# Fitting a nanobody to a MoaF-like domain

A tryptophan, with its broad ring and single hydrogen-bond donor, is the most distinctive residue at this site on a MoaF-like domain-containing protein. It shares the strands with isoleucines and polar side chains, while the loops supply lysines and acidic residues. Here we follow nanobody candidates against this target, comparing each with the best design so far, the template. All structures and binding outcomes are computer predictions, not measurements.

Target sequence: MDIIGKNFQVQFGETRAILTFQSETTLSFSIKEIEGKAVETSETVQVKLTELRPRLYLVTWKEKNGNTVSQVQDYELGVVYSNWTTPDGELKSLKGTLSKV

Starting nanobody: EVQLVESGGRLVRTGGSLRLSCAASGFLFGYFGFGWFRQAPGKEREVVAAIEPGGDTTWHADFVKGRFTISRDNAKNTVYLQMNSLKPEDTAVYYCAATADGTRLPDEENYYYWGQGTQVTVSS

Predicted structure:
């Protein structure tokens, strides 16, 4: 995996985070901005990572807050599609940018 | 955008119990920390208790330790303050507030969103 150990920024409007794969099964994220405000929220999660094509991955995980996250991460085109499902059942689908830091 | 509405404040006798609720709206509720603050007439607003985004870590002011407990239910987008062994000096307007910086839970300057407040009155 040519993405492991590298830092990538995801940007969804005014919400921004840094993603780092520690391994093929472990992802650390650090949220840096939510709705334009600087933040310091981070977590390390167990992920299921599926290579759909070279440099295109489906990545899924659960967070301590009860959210589930599914992302299609395209490192060739620098785009990410992310679905969040909250514990109360709401679904949020966003498209953003993905870039190496 | 996070919107916060407190409820549950009322008149209660010394030694009684009360639970405050803070209903929050917003997709990103689970990434926010929350705090309860209070302000008595003629006094500065003070932090009472706070809880991290993940819910694993809480902070309580010494003057309420053992009596008040903050909690959150992410499935209901709600933060609670369970208040036991109430004293007349607990009389105040109680505010719910949200922060995205869990490293500075008791720091009021770090709270971006605030509710309107709910009145708690403890009679002797």
């Amino acid at each position: 995996m040519d993405i492991i150990g590298k830092n990538f920024q995801v940007q969804f409007g005014e919400t921004r985070a840094i993603l780092t794969f520690q391994s093929e099964t472990t992802l650390s994220f650090s949220i840096k901005e939510i709705e334009g405000k600087a933040v310091e929220t981070s977590e390390t999660v167990q992920v299921k990572l599926t290579e759909l094509r070279p440099r295109l991955y489906l990545v899924t995980w659960k967070e301590k807050n009860g959210n589930t996250v599914s992302q299609v991460q395209d490192y060739e085109l620098g785009v990410v599609y992310s679905n969040w499902t909250t514990p109360d059942g709401e679904l949020k689908s966003l498209k953003g940018t993905l870039s190496k830091v | 955008e996070v919107q916060l509405v407190e409820s549950g404040g009322r008149l209660v006798r010394t030694g009684g119990s009360l639970r405050l609720s803070c209903a929050a709206s917003g997709f990103l509720f689970g990434y926010f920390g929350f705090g309860w603050f209070r302000q008595a007439p003629g006094k500065e607003r003070e932090v009472v208790a706070a809880i991290e985004p993940g819910g694993d870590t809480t902070w309580h002011a010494d003057f309420v330790k053992g009596r008040f407990t903050i909690s959150r239910d992410n499935a209901k987008n709600t933060v609670y303050l369970q208040m036991n062994s109430l004293k007349p000096e607990d009389t105040a307007v109680y505010y719910c507030a949200a922060t995205a910086d869990g490293t500075r839970l008791p720091d009021e300057e770090n709270y971006y969103y605030w509710g309107q407040g709910t009145q708690v009155t403890v009679s002797s």

Numbering runs sequentially along each chain, not by an antibody scheme. In the starting binder's CDR1 loop, Y31 rests against target I31 and E63 and hydrogen-bonds to E63 and that tryptophan, W84. Binder F27 lies against target W84 and K92, while binder L28 and F32 meet target I34. CDR2 forms a salt bridge with target K64, and CDR3 runs along target K37 to T41.

## 1. L28P + E52D

L28P + E52D comes out ahead of the starting design in the prediction and becomes the template. In CDR1, proline keeps leucine's contact with target I34 and adds E35. Position 52 in CDR2 has no stable contact before or after. Binder Y113 gains target K37, while binder F27, F32 and A100 lose target K92, I34 and T41, respectively. Proline may steady the loop, but neither change is tested alone.

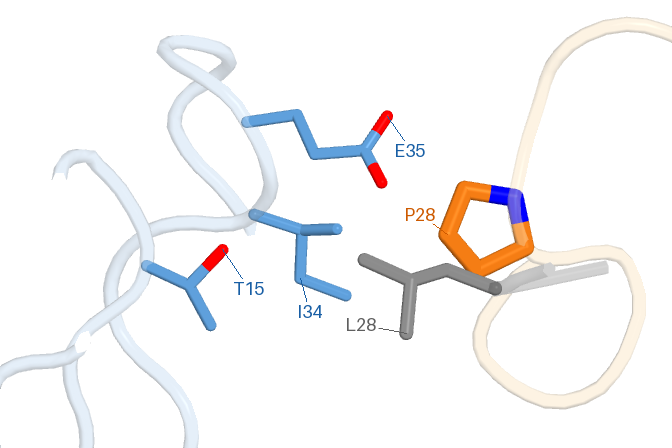
L28P beside target T15, I34 and E35, with the old side chain gray, the new one orange and target residues blue. Each close-up shows one of several predicted models, with close polar atoms joined by dashes; the description keeps to bonds found in a majority of the models.

## 2. P53F + A100Y

With P53F + A100Y, the candidate ranks lower. In the template, P53 in CDR2 only grazes target T41 and N65, while A100 in CDR3 sits against target V39 and pairs its backbone with that of E40. The candidate cannot be placed reliably, perhaps because one or both rings need too much room.

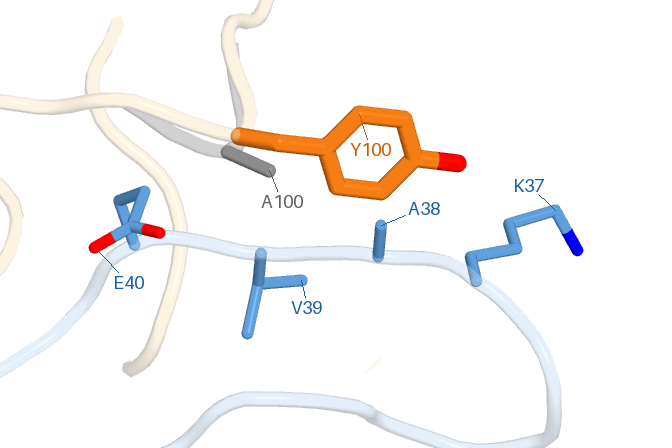
A100Y beside target K37, A38, V39 and E40.

## 3. P28S + G30R

P28S + G30R is predicted to bind far more weakly. It replaces two CDR1 residues: the proline against target I34 and E35, and the glycine whose backbone hydrogen-bonds to target N65. No dependable binding arrangement emerges, and either change could be responsible.

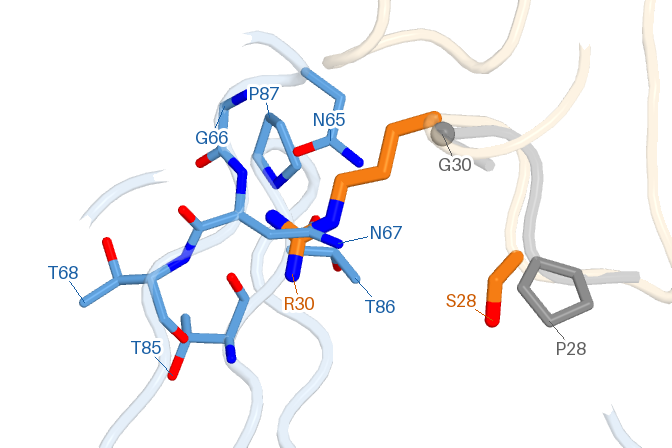
P28S + G30R overlaid on the template's pose, near target N65, N67, T86 and P87.

## 4. F32K

The single change F32K falls far behind in the prediction, leaving the binder's placement uncertain. This CDR1 phenylalanine has no consistent target contact in the current template, so contacts do not explain the drop. Its ring may support the loop's shape in a way that a flexible, charged lysine cannot.

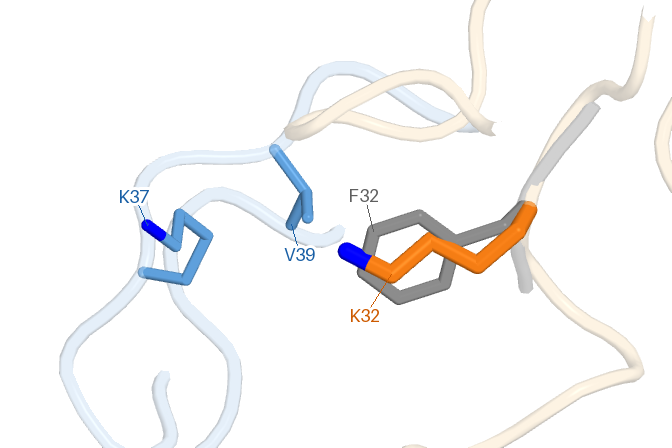
F32K overlaid on the template's pose, near target K37 and V39.

## 5. Y112I

Y112I ranks higher and is carried forward. The CDR3 tyrosine leans on target K37, whereas isoleucine finds no lasting contact in this candidate. Binder Y31 also loses its hydrogen bond to target W84. These losses leave the improvement unexplained.

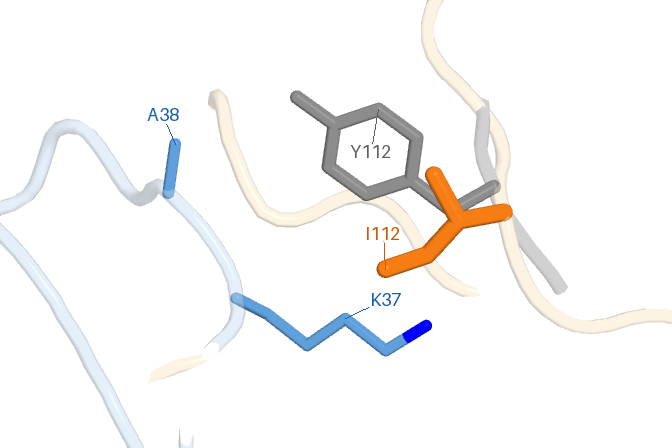
Y112I beside target K37 and A38.

## 6. Y31I

For Y31I, predicted binding is much weaker, with no trustworthy placement. The template's tyrosine nestles against target I31, I34 and E63, hydrogen-bonds to E63 and N67, and reaches T41 through its backbone. Isoleucine is hydrophobic but has neither the flat ring nor the hydroxyl, a combination that probably suits this partly greasy, partly polar patch.

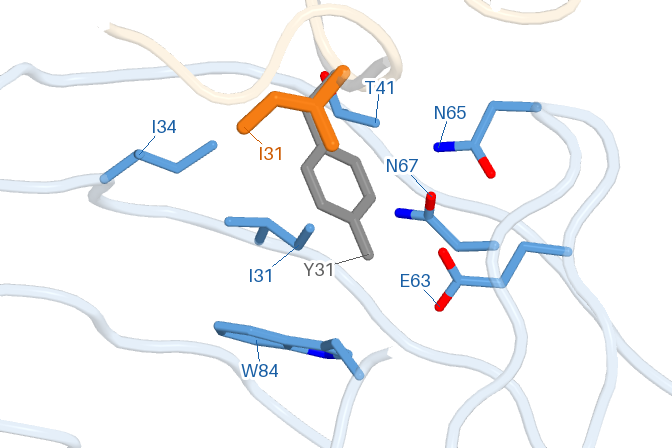
Y31I overlaid on the template's pose, among target I31, I34, E63, N67 and W84.

## 7. G30A + G102E

Together, G30A + G102E rank far lower. Binder G30 makes the backbone hydrogen bond to target N65, while G102 in CDR3 just brushes target E40. The candidate has no convincing fit. Glycine allows backbone angles that even alanine resists, which may matter here, though the two changes cannot be separated.

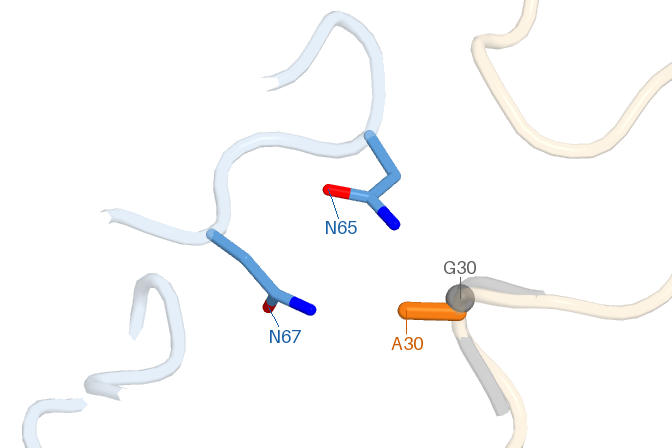
G30A beside target N65 and N67.

## 8. G30E

G30E on its own comes out far behind in the prediction. Where the template bonds to target N65, this candidate offers no reliable contacts to inspect. Alongside the arginine and alanine candidates, it suggests that binder position 30 needs glycine's small size or backbone freedom.

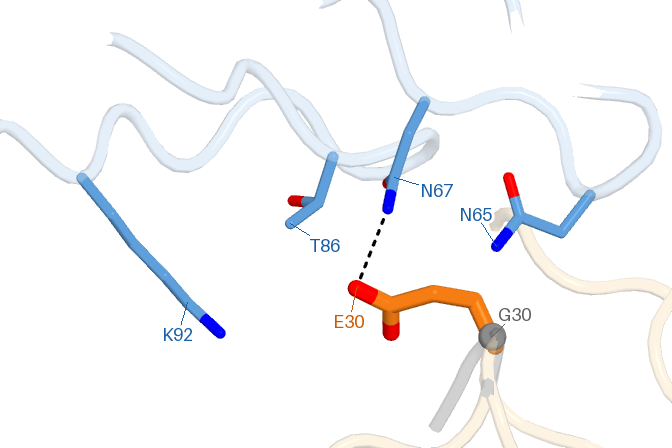
G30E beside target N65, N67, T86 and K92.

## 9. Y31Q

The candidate carrying Y31Q is expected to bind far more weakly, and its position on the target is unresolved. Glutamine could in principle replace the hydrogen bonds to target E63 and N67, but it has no ring to lay against target I31 and I34. Polarity alone appears insufficient.

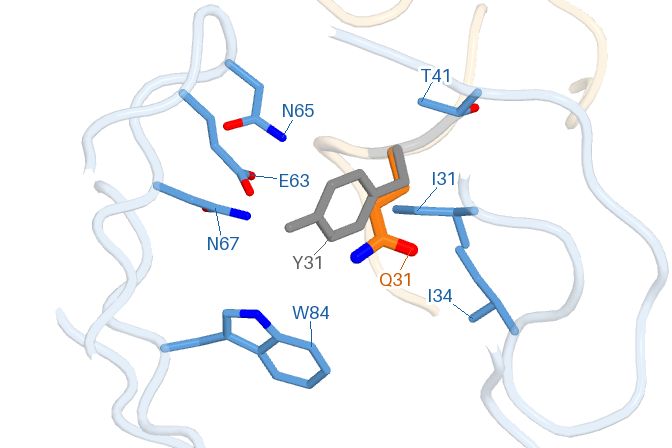
Y31Q overlaid on the template's pose, among target I31, I34, E63, N67 and W84.

## 10. G102D

G102D is predicted to bind much more tightly and joins the template. Where glycine only skims target E40, aspartate forms a backbone-to-backbone hydrogen bond with it, and both touches and hydrogen-bonds to target T41. A short carboxylate is a natural partner for threonine and may help anchor CDR3. In CDR1, Y31 regains its bond to target W84, and F32 settles against target V39.

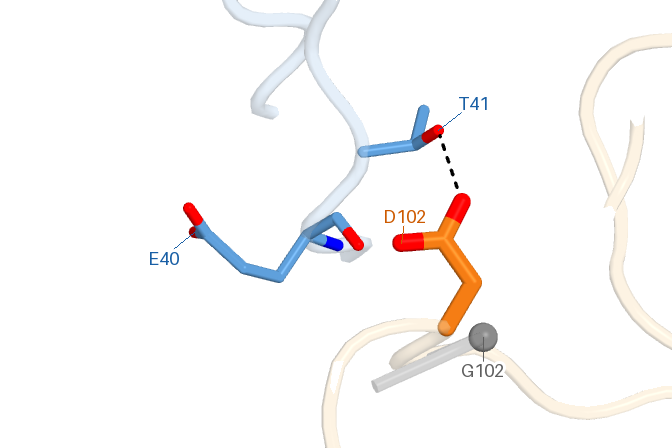
G102D beside target E40 and T41.

## 11. Y113R

Y113R ranks far below the new template. The CDR3 tyrosine lies against target K37, but arginine holds no steady contact, and binder D102 loses its backbone bond to target E40. A ring can rest along lysine's hydrocarbon stem, whereas another positive charge may be repelled.

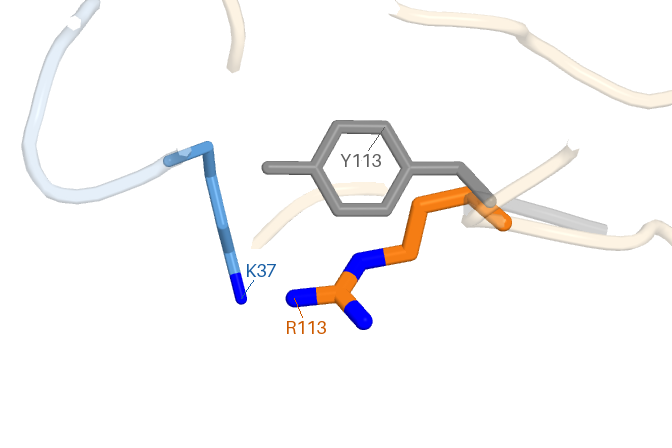
Y113R beside target K37.

## 12. D102K

The prediction puts D102K far behind. Lysine keeps the backbone bond to target E40 and the packing against T41, but trades the T41 hydrogen bond for one to the backbone of target S42. Binder F32 loses target I34 and V39, and binder I112 loses the contact with target K37 that it has in the current template. The longer side chain may unsettle nearby packing.

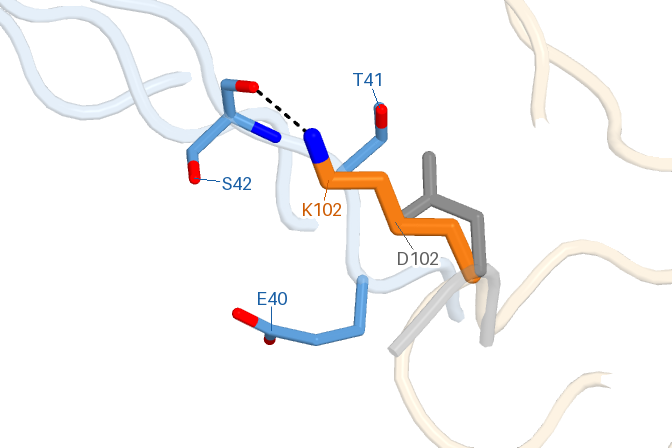
D102K beside target E40, T41 and S42.

## 13. F27W + Y31E

F27W + Y31E ranks much lower, and the binder adopts a different pose. Glutamate abandons the tyrosine's partners for target L77, V79 and K95, plausibly in part because target E63 repels it. At binder position 27, a glancing contact with target E35 gives way to no stable contact. Each change's share of the loss is unknown.

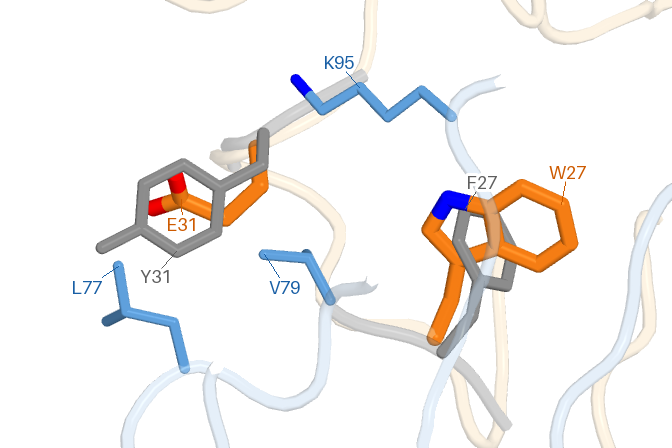
F27W + Y31E near target L77, V79 and K95, with the old binder overlaid on the new pose.

## 14. P53Y

With P53Y, modelled binding is weaker. Tyrosine does far more locally than proline, pressing against target T41, K64 and N65 and hydrogen-bonding to E43 and the S42 backbone. Binder Y31 also gains a backbone bond to target T41. However, binder D102 loses its hold on target E40 and T41, so the added contacts seem to displace more valuable ones.

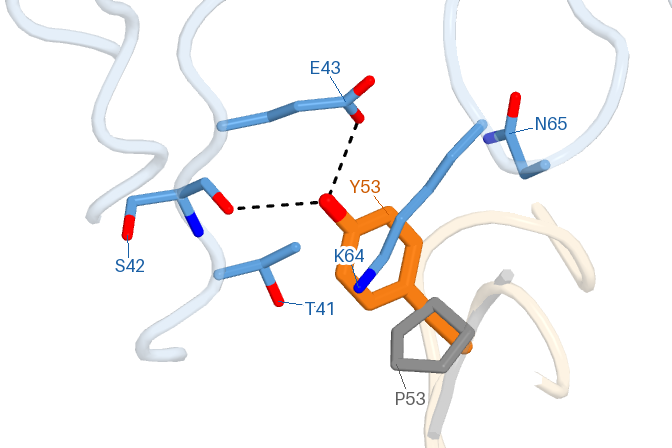
P53Y among target T41, S42, E43, K64 and N65.

## 15. A100F + I112M

The CDR3 pair A100F + I112M lands far behind in the prediction, without a credible placement. In the template, A100 fits against target V39 and I112 against target K37. Phenylalanine may crowd the backbone pairing with target E40, although methionine could also contribute.

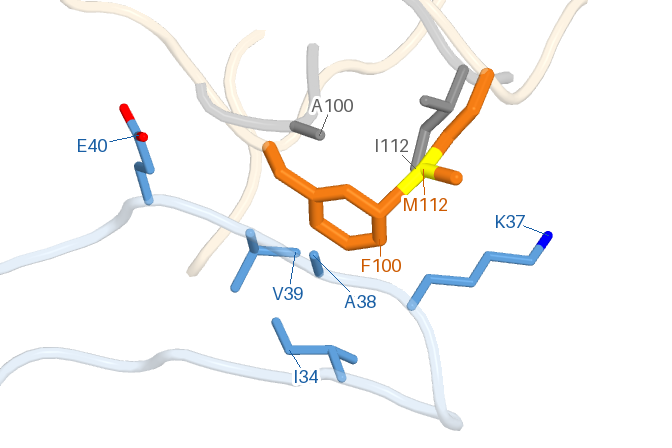
A100F + I112M near target I34, K37, A38, V39 and E40.

## 16. D101S

D101S is predicted to bind far more weakly. The CDR3 aspartate rests against target E40, which serine hardly reaches. Binder D102 also loses its contacts with target T41, and binder F32 loses target V39. Since two acids offer no charge attraction, D101 may matter mainly by shaping the loop.

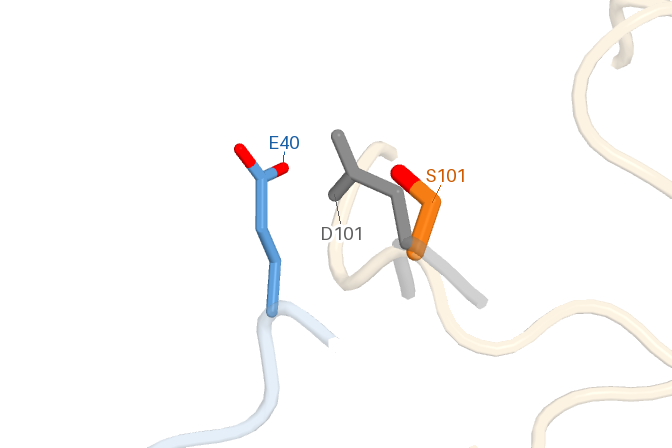
D101S beside target E40.

## 17. F32W + Y113E

Combining F32W + Y113E gives a much lower rank. Glutamate forms a salt bridge with target K37, but tryptophan gives up phenylalanine's packing against target I34 and V39 and merely grazes K37. Binder F27 gains target W84 and K92, while D101 loses target E40 and D102 loses both its hydrogen bonds to the target. The gains apparently cannot offset these losses, whichever change causes them.

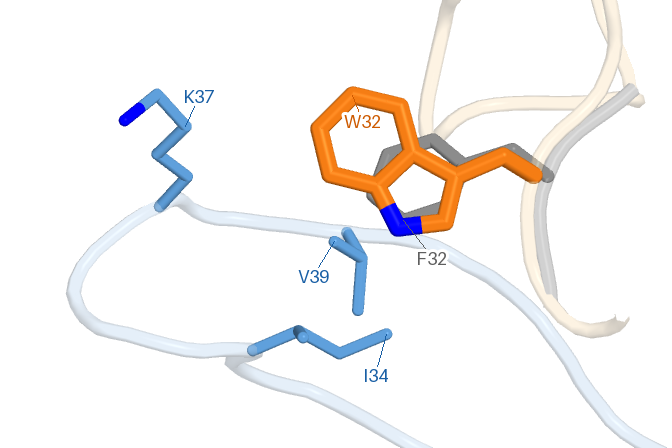
F32W beside target I34, K37 and V39.

## 18. A100D

A100D trails far behind in the prediction, and no clear binding mode is found. Alanine's methyl group meets target V39 where the binder backbone pairs with target E40. Aspartate is both larger and charged, probably a poor match for this close, nonpolar contact.

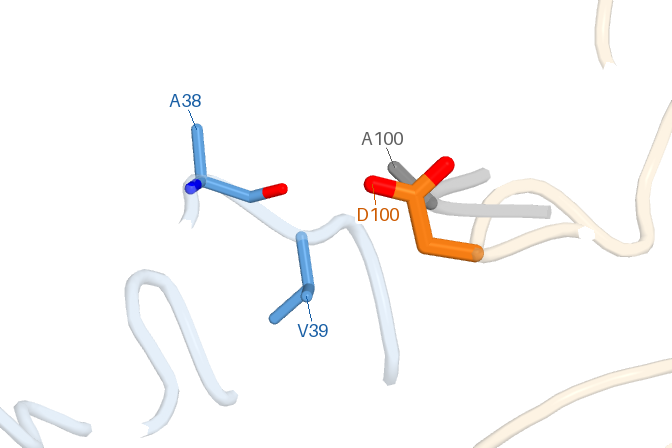
A100D beside target A38 and V39.

## 19. D102N

D102N ranks about level with the template, which keeps its aspartate. Asparagine preserves the backbone bond to target E40 and the hydrogen bond to T41, though not the packing against T41. This suggests that a short hydrogen-bonding side chain matters more here than negative charge.

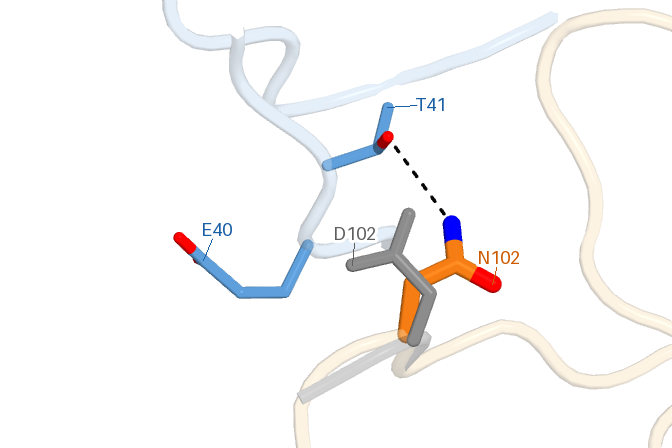
D102N beside target E40 and T41.

## What the predictions favor

The best design is candidate 10, which carries L28P + E52D + G102D + Y112I. It ranks far higher than the start, and its interface is modelled with confidence.

Final nanobody: EVQLVESGGRLVRTGGSLRLSCAASGFPFGYFGFGWFRQAPGKEREVVAAIDPGGDTTWHADFVKGRFTISRDNAKNTVYLQMNSLKPEDTAVYYCAATADDTRLPDEENYIYWGQGTQVTVSS

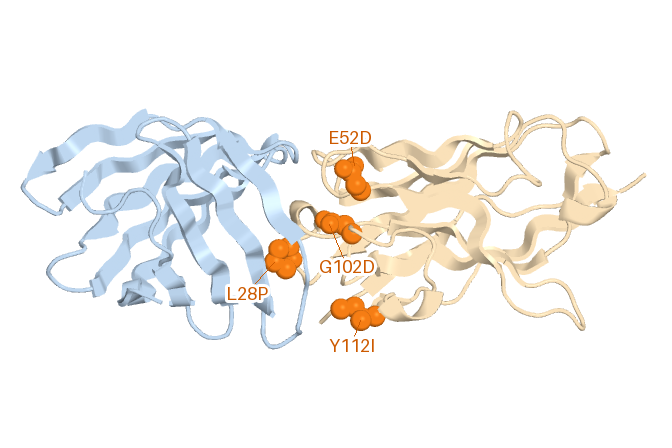
The final complex, with the target pale blue, the binder pale orange and side chains that differ from the start as orange spheres.

In CDR1, the predictions favor tyrosine at 31, which packs against target I31 and I34 and hydrogen-bonds to target E63, N67 and W84. Beside it, they favor glycine at 30 against target N65 and phenylalanine at 32 against target I34 and V39. Proline at 28 fits, though its own benefit is never isolated.

In CDR3, they favor a small alanine at 100, aspartate at 101, and aspartate or asparagine at 102, a run that follows target V39, E40 and T41. Isoleucine at 112 and tyrosine at 113 meet target K37. Binder D56, N74, A75 and N77 complete the interface at target K64, N65, P87 and D88, respectively, but no candidate varies them.

The predictions argue against replacing binder G30 or Y31, adding bulk or charge at 100, and placing a positive charge at 32, 102 or 113. Extra contacts elsewhere, even a salt bridge, are not favored when they come with a looser CDR3 hold on target E40 and T41.